Editing a nanobody against a DUF6504 domain-containing protein

The starting design was a 122-residue nanobody: EVQLVESGGRLVRTGGSLRLSCAASGFTFSADLMGWFRQAPGKEREVVAAISLVLGTTWHADSVKGRFTISRDNAKNTVYLQMNSLKPEDTAVYYCAALGFTLRTDEIIEYWGQGTQVTVSS

Its target was a DUF6504 domain-containing protein: MDTMHREEVATVWTTSSGAPERFIWHRRRFIVCARPIPWMSRVRWWKDNTDLVGTKNALMVERPMWQVQAKALDDGEMLIFDLAVGAGPQWSIRVVSD

Co-folded model of the target and the binder:
Amino acid sequence: MDTMHREEVATVWTTSSGAPERFIWHRRRFIVCARPIPWMSRVRWWKDNTDLVGTKNALMVERPMWQVQAKALDDGEMLIFDLAVGAGPQWSIRVVSD
Amino acid sequence: EVQLVESGGRLVRTGGSLRLSCAASGFTFSADLMGWFRQAPGKEREVVAAISLVLGTTWHADSVKGRFTISRDNAKNTVYLQMNSLKPEDTAVYYCAALGFTLRTDEIIEYWGQGTQVTVSS
Repeated sequence: MDTMHREEVATVWTTSSGAPERFIWHRRRFIVCARPIPWMSRVRWWKDNTDLVGTKNALMVERPMWQVQAKALDDGEMLIFDLAVGAGPQWSIRVVSD
Repeated sequence: EVQLVESGGRLVRTGGSLRLSCAASGFTFSADLMGWFRQAPGKEREVVAAISLVLGTTWHADSVKGRFTISRDNAKNTVYLQMNSLKPEDTAVYYCAALGFTLRTDEIIEYWGQGTQVTVSS
């Protein structure tokens, strides 16, 4: 059995306020079925200077996130996902394990 | 395929102004951030300014605050660096970069332009 290549992205449709409402992941349609929970992740990006021992310039960029409970329209499976808001309709996604 | 095309680098006098442009195309994943880096002769590449493609928030290195401004044209997928009050120490090759971040592996994916030369004369 091959290791399944999981897509790192979902195609997301949002409410007018920007909250995820429904999405396609692994060719399956999901509907968000409880109030999504917003939070912020911070991503570190800085110039790597090997000669600057003890001093670094750090760039911290905030990433808006949602945790959602969603139901698959094909079989009713309920899963919890983390979504990272994207600049377009393609958002990074992962399944939250118990 | 992701492509970043920089333009606008040239020779200018001290105190002058210049605007760099970076046109982005071909994204097959969501990029989180775009920015400008520079590398002066004999120095390591350093970040100059960055903008979140999601939030529109900006960051500028202390050495350029008040003089350089990063901005984005949402309609054109283009990021700009407005450079005012230029100094000889701003002389460098300026690179546009785009960064993506995946949730699954915390992997950073980097795309780089070819660079544009900015030279500031005394």

All structures and outcomes here were computed, not measured, and remain unverified predictions. Numbering runs sequentially along each chain, not by an antibody scheme.

At the start, binder residues L33, F37, A50 and L99 gathered around target W45. In CDR1, D32 formed a salt bridge with target R63. In CDR2, V54 and L55 covered the area around target P64, and W59 rested on target L59. In CDR3, F101 lay against target V43 and R63, while L103 nestled among target M65, A84, S92, I93 and R94, with a backbone hydrogen bond to R94. Each design below was compared with its parent, the best design up to that point.

1. The predicted change in binding for F101→R and L103→W was a decrease. The edits put a charge and a bulky ring at hydrophobic contact positions, but the binder could not be placed reliably, so there were no new contacts to explain the result.

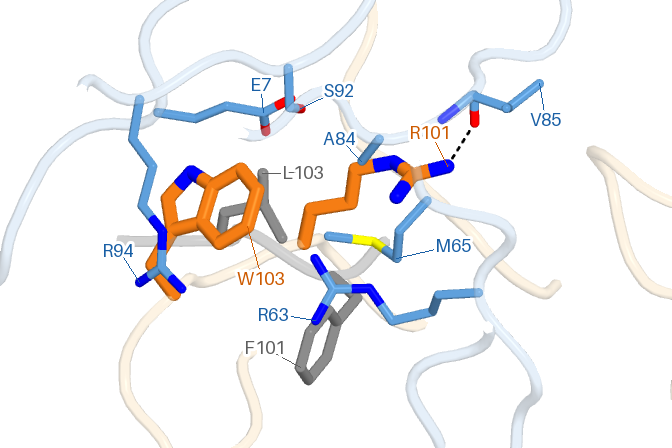
F101→R and L103→W near target R63, M65 and R94, with old side chains gray, new ones orange and target residues blue. Here and below, any dashes link polar atoms that lie close in one sampled model; only those that persist from model to model count as bonds in the text.

2. Swapped into the parent, L53→S and L103→I impaired predicted binding. Binder position 53 only grazed target A87 either way. I103 kept leucine's neighbours and added target D82, but the binder shifted and lost its backbone hydrogen bond to R94. Isoleucine branches closer to the backbone, which may have suited this pocket less well.

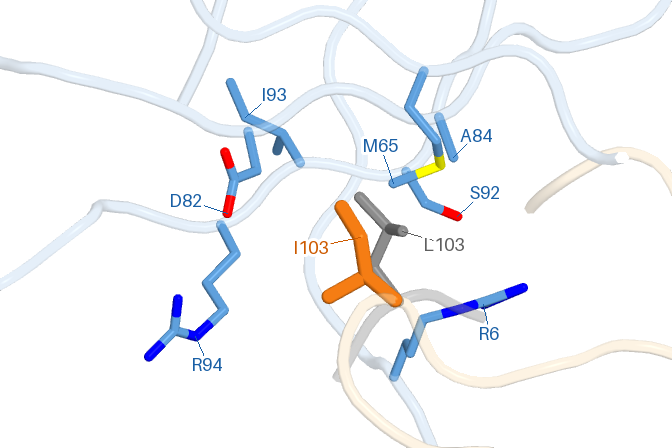
L103→I beside target M65, D82 and R94.

3. Under V54→M and L103→V, the modelled interface became much weaker. V54 had touched target P64, V85 and G86. Methionine may have been too long there, or valine too short for the L103 pocket, but no dependable binding arrangement emerged to support either idea.

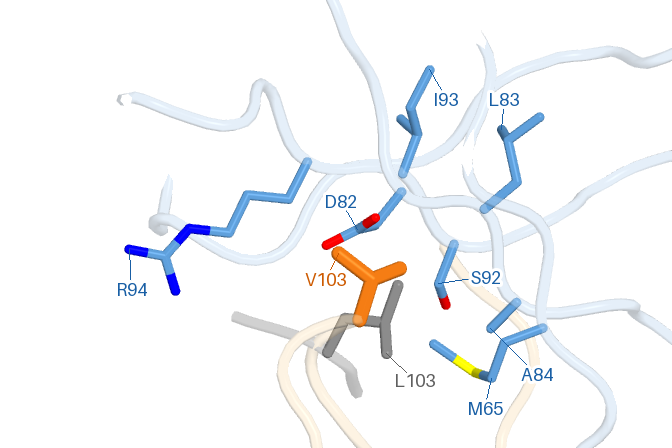
L103→V among target A84, S92, I93 and R94.

4. Next came F101→V and T102→L, and predicted binding improved. The smaller V101 kept the contacts with target V43 and R63, while L102 reached target E7, where threonine had lacked a steady partner. The binder shifted, gaining hydrogen bonds from its R104 backbone to target E7 and from its E110 to target W45, and setting its I108 against target V43. CDR3 as a whole probably sat better. This design became the parent.

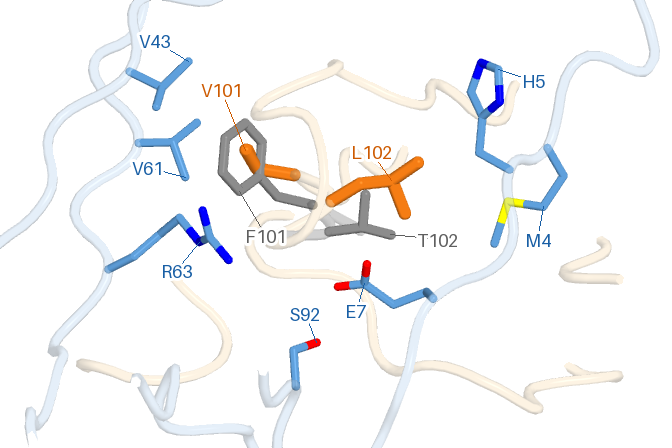
F101→V and T102→L with target E7, V43 and R63.

5. S52→N and L99→I seemed to enhance predicted affinity. Serine had made no lasting contact, whereas the longer N52 hydrogen-bonded to the backbone of target E62. I99 stayed on target W45, though binder L103 left target M65. The new bond was a plausible cause, but neither edit was tested alone. Both were carried forward.

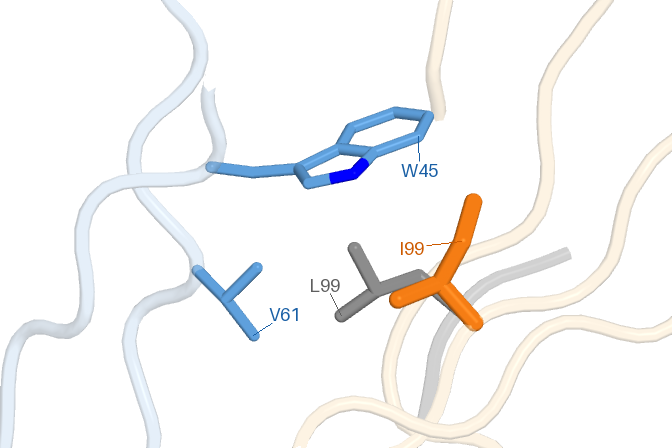
L99→I next to target W45 and V61.

6. For D32→N and N52→D, the computed effect was a loss of binding. N32 gave up the salt bridge with target R63, and D52 lost the bond to the target's E62 backbone. Aspartate normally cannot donate a hydrogen bond as asparagine does, which may have mattered. A new salt bridge from binder D106 to target R63 apparently did not compensate.

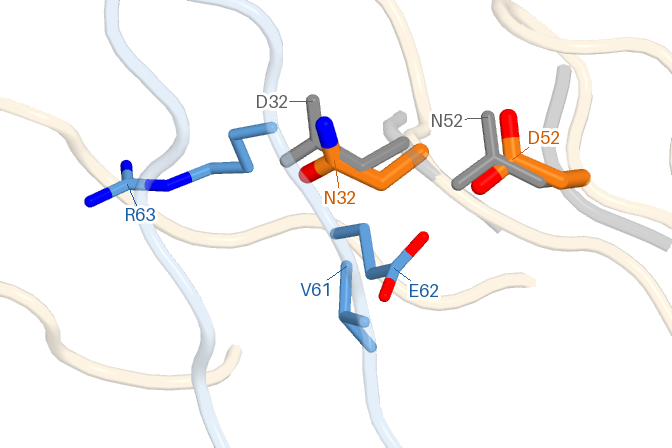
D32→N and N52→D near target V61, E62 and R63.

7. Introduced into the parent, N52→H and L103→N reduced predicted binding. H52 preserved the bond to target E62. N103 added hydrogen bonds to the backbones of target D82 and S92 but lost leucine's packing against D82 and I93. Burying an amide means stripping away its water, a cost the new bonds may not have repaid.

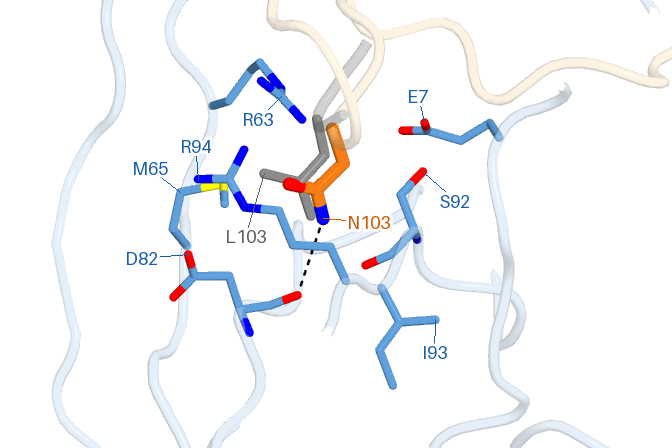
L103→N among target D82, S92, I93 and R94.

8. With V54→F and W59→F, the predicted interface weakened. F54 met the same target residues as valine, P64, V85 and G86, and F59 remained on target N57 and L59. The binder even gained packing elsewhere, so the contacts did not explain the decline.

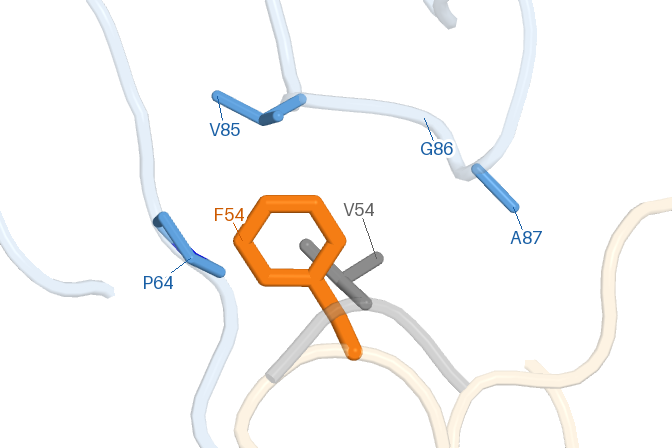
V54→F beside target P64, V85 and G86.

9. When the edits were A31→L and D106→G, predicted binding improved. Binder position 31 had no steady partner before or after, and G106 gave up only a faint touch on target R63. Binder L33 and I99 took over from V101 against target V61. Glycine's flexibility may have let CDR3 settle, though no direct contact accounted for the gain. This design became the parent.

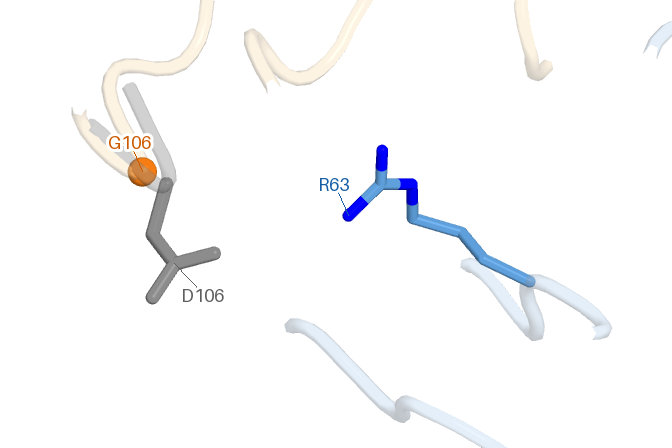
D106→G near target R63.

10. The expected change in binding for L55→F and I108→R was a large decrease. F55 kept target E62 and P64 and added M40. R108 left isoleucine's spot on target V43 to bond with the W45 backbone and lie against K47. Trading a hydrophobic contact for a like-charged neighbour was a possible cause.

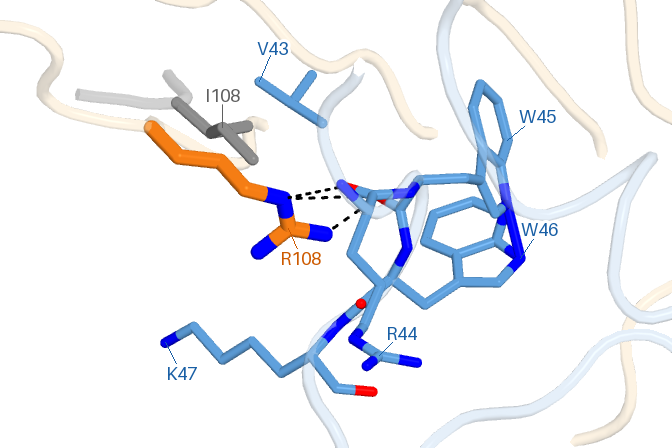
I108→R with target V43, W45 and K47.

11. Placed in the parent, N52→Y and E110→F severely impaired predicted binding. Y52 bonded to the target backbone at M60 instead of E62. F110 lay against target W45 and W46 but could not make glutamate's hydrogen bond to W45. Large rings appeared to be poor substitutes for well-placed polar groups.

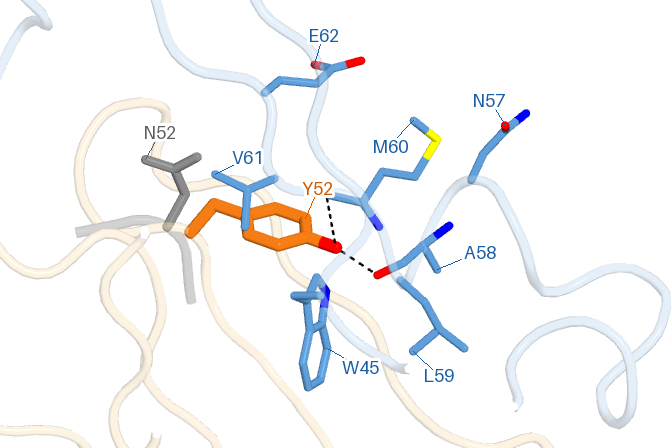
N52→Y beside target M60, V61 and E62.

12. Under D32→N and V101→F, the computed interface grew weaker. N32 again lost the salt bridge with target R63. The restored F101 touched target V43 and R63 but lacked valine's backbone hydrogen bond to R63. Both edits loosened the hold on that arginine, so either could have been responsible.

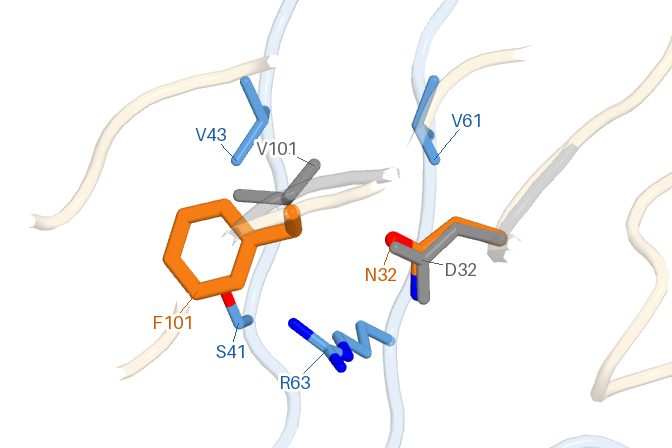
D32→N and V101→F around target V43, V61 and R63.

13. Then came L55→Y and L102→K, and predicted binding worsened sharply. Y55 added target M40, as F55 had. K102 stayed on target E7 and formed a salt bridge with D2, but the binder's acidic E107 also ended up near that aspartate. Binder L103 and R104 lost their backbone bonds to target R94 and E7, respectively, which may have outweighed the new charge pair.

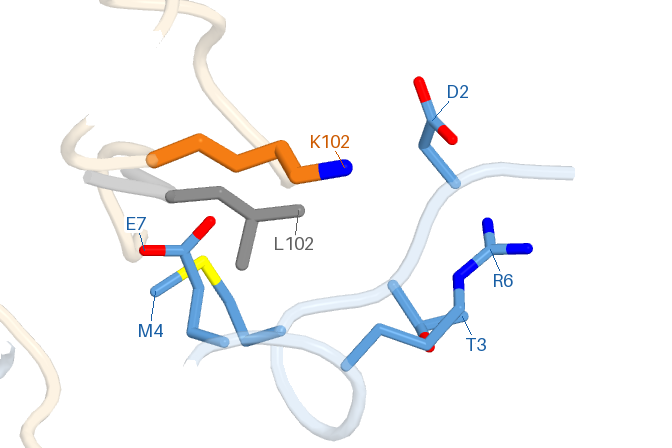
L102→K near target D2 and E7.

14. V101→W and R104→W appeared to diminish predicted affinity. W101 spread onto target S41, R42 and V61 but lost the backbone bond to R63. The binder shifted, and W104 left target R6 for the pocket around S92, I93 and R94, while binder L103 moved toward target R63 and M65. The large rings probably disrupted a loop that had already fitted.

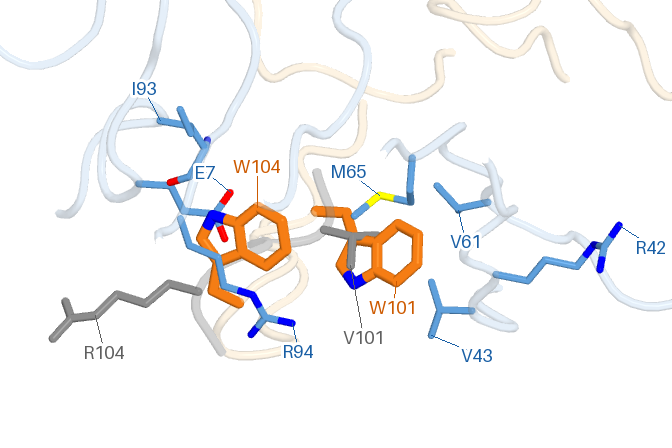
V101→W and R104→W with target V43, M65, I93 and R94.

15. For L53→G and E110→R, the modelled result was a drop in binding. Binder position 53 still only brushed target A87. R110 bonded to the backbone of target W45 but lost glutamate's packing against that residue, and binder W59 and I99 slipped off target L59 and V61. The charge reversal may have unsettled this patch, though glycine could also have loosened CDR2.

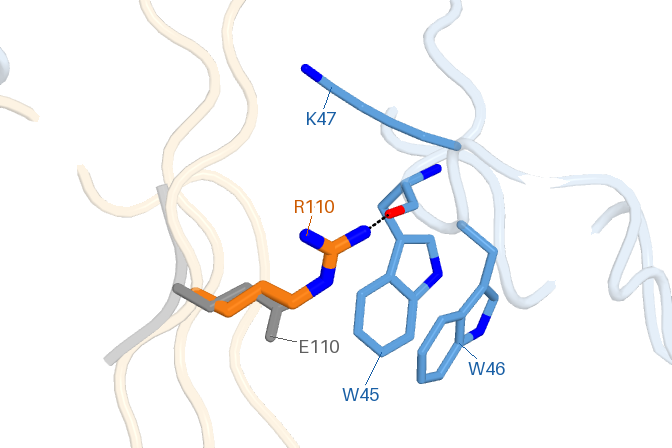
E110→R beside target W45, W46 and K47.

16. Built into the parent, D32→F and L103→Y greatly impaired predicted binding. F32 exchanged the salt bridge with target R63 for contact with V43 and V61. Y103 stayed at the pocket but lost the backbone bond to target R94. The binder shifted and its V101 also lost the backbone bond to target R63, suggesting that the added bulk was hard to accommodate.

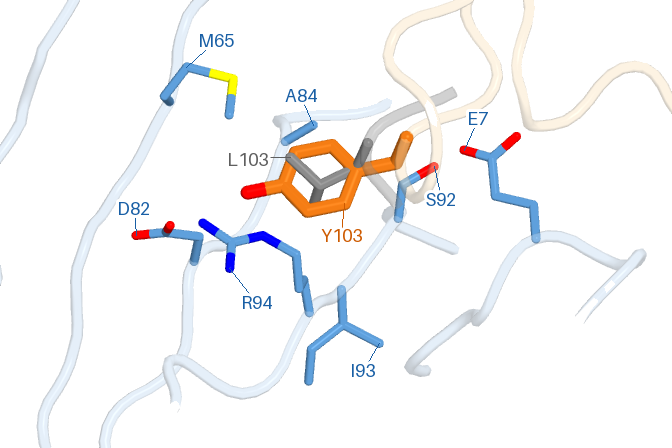
L103→Y among target M65, D82, I93 and R94.

The best overall was design 9, which carried A31→L, S52→N, L99→I, F101→V, T102→L and D106→G and was predicted to bind far better than the start.

Its sequence was: EVQLVESGGRLVRTGGSLRLSCAASGFTFSLDLMGWFRQAPGKEREVVAAINLVLGTTWHADSVKGRFTISRDNAKNTVYLQMNSLKPEDTAVYYCAAIGVLLRTGEIIEYWGQGTQVTVSS

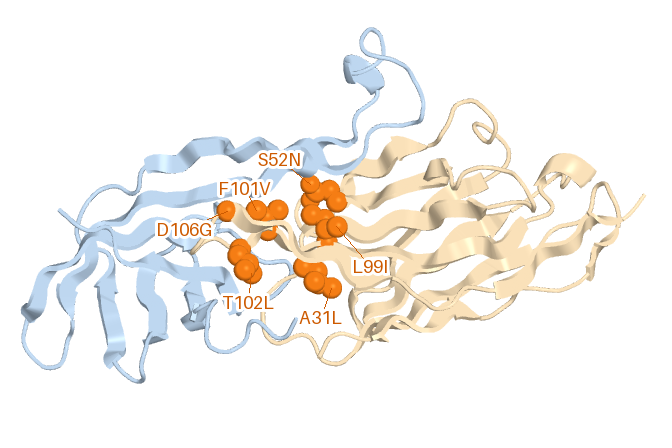
The whole final complex, with the target pale blue, the binder pale orange and side chains that differ from the start as orange spheres.

Because edits came in pairs, preferences at single positions remained inferences. In CDR3, the predictions favored aliphatic side chains: I99 on target W45 and V61, V101 on target V43 and R63, L102 on target E7, and I108 on target V43. At binder position 103 they favored leucine, filling the target pocket around S92, I93 and R94 with its backbone bonded to E7 and R94. Every design that replaced it fared worse.

Around that core, the predictions favored specific polar groups on the binder: an acidic D32 for target R63, the N52 amide for the target's E62 backbone, R104 along target R6 and E7, and E110 for target W45. They also favored keeping the binder's modest V54 and L55 over target P64. They argued against new aromatic bulk at these contact positions, new positive charges in CDR3, and extra contacts gained at the expense of the salt bridge to target R63 or the backbone hydrogen bonds of CDR3.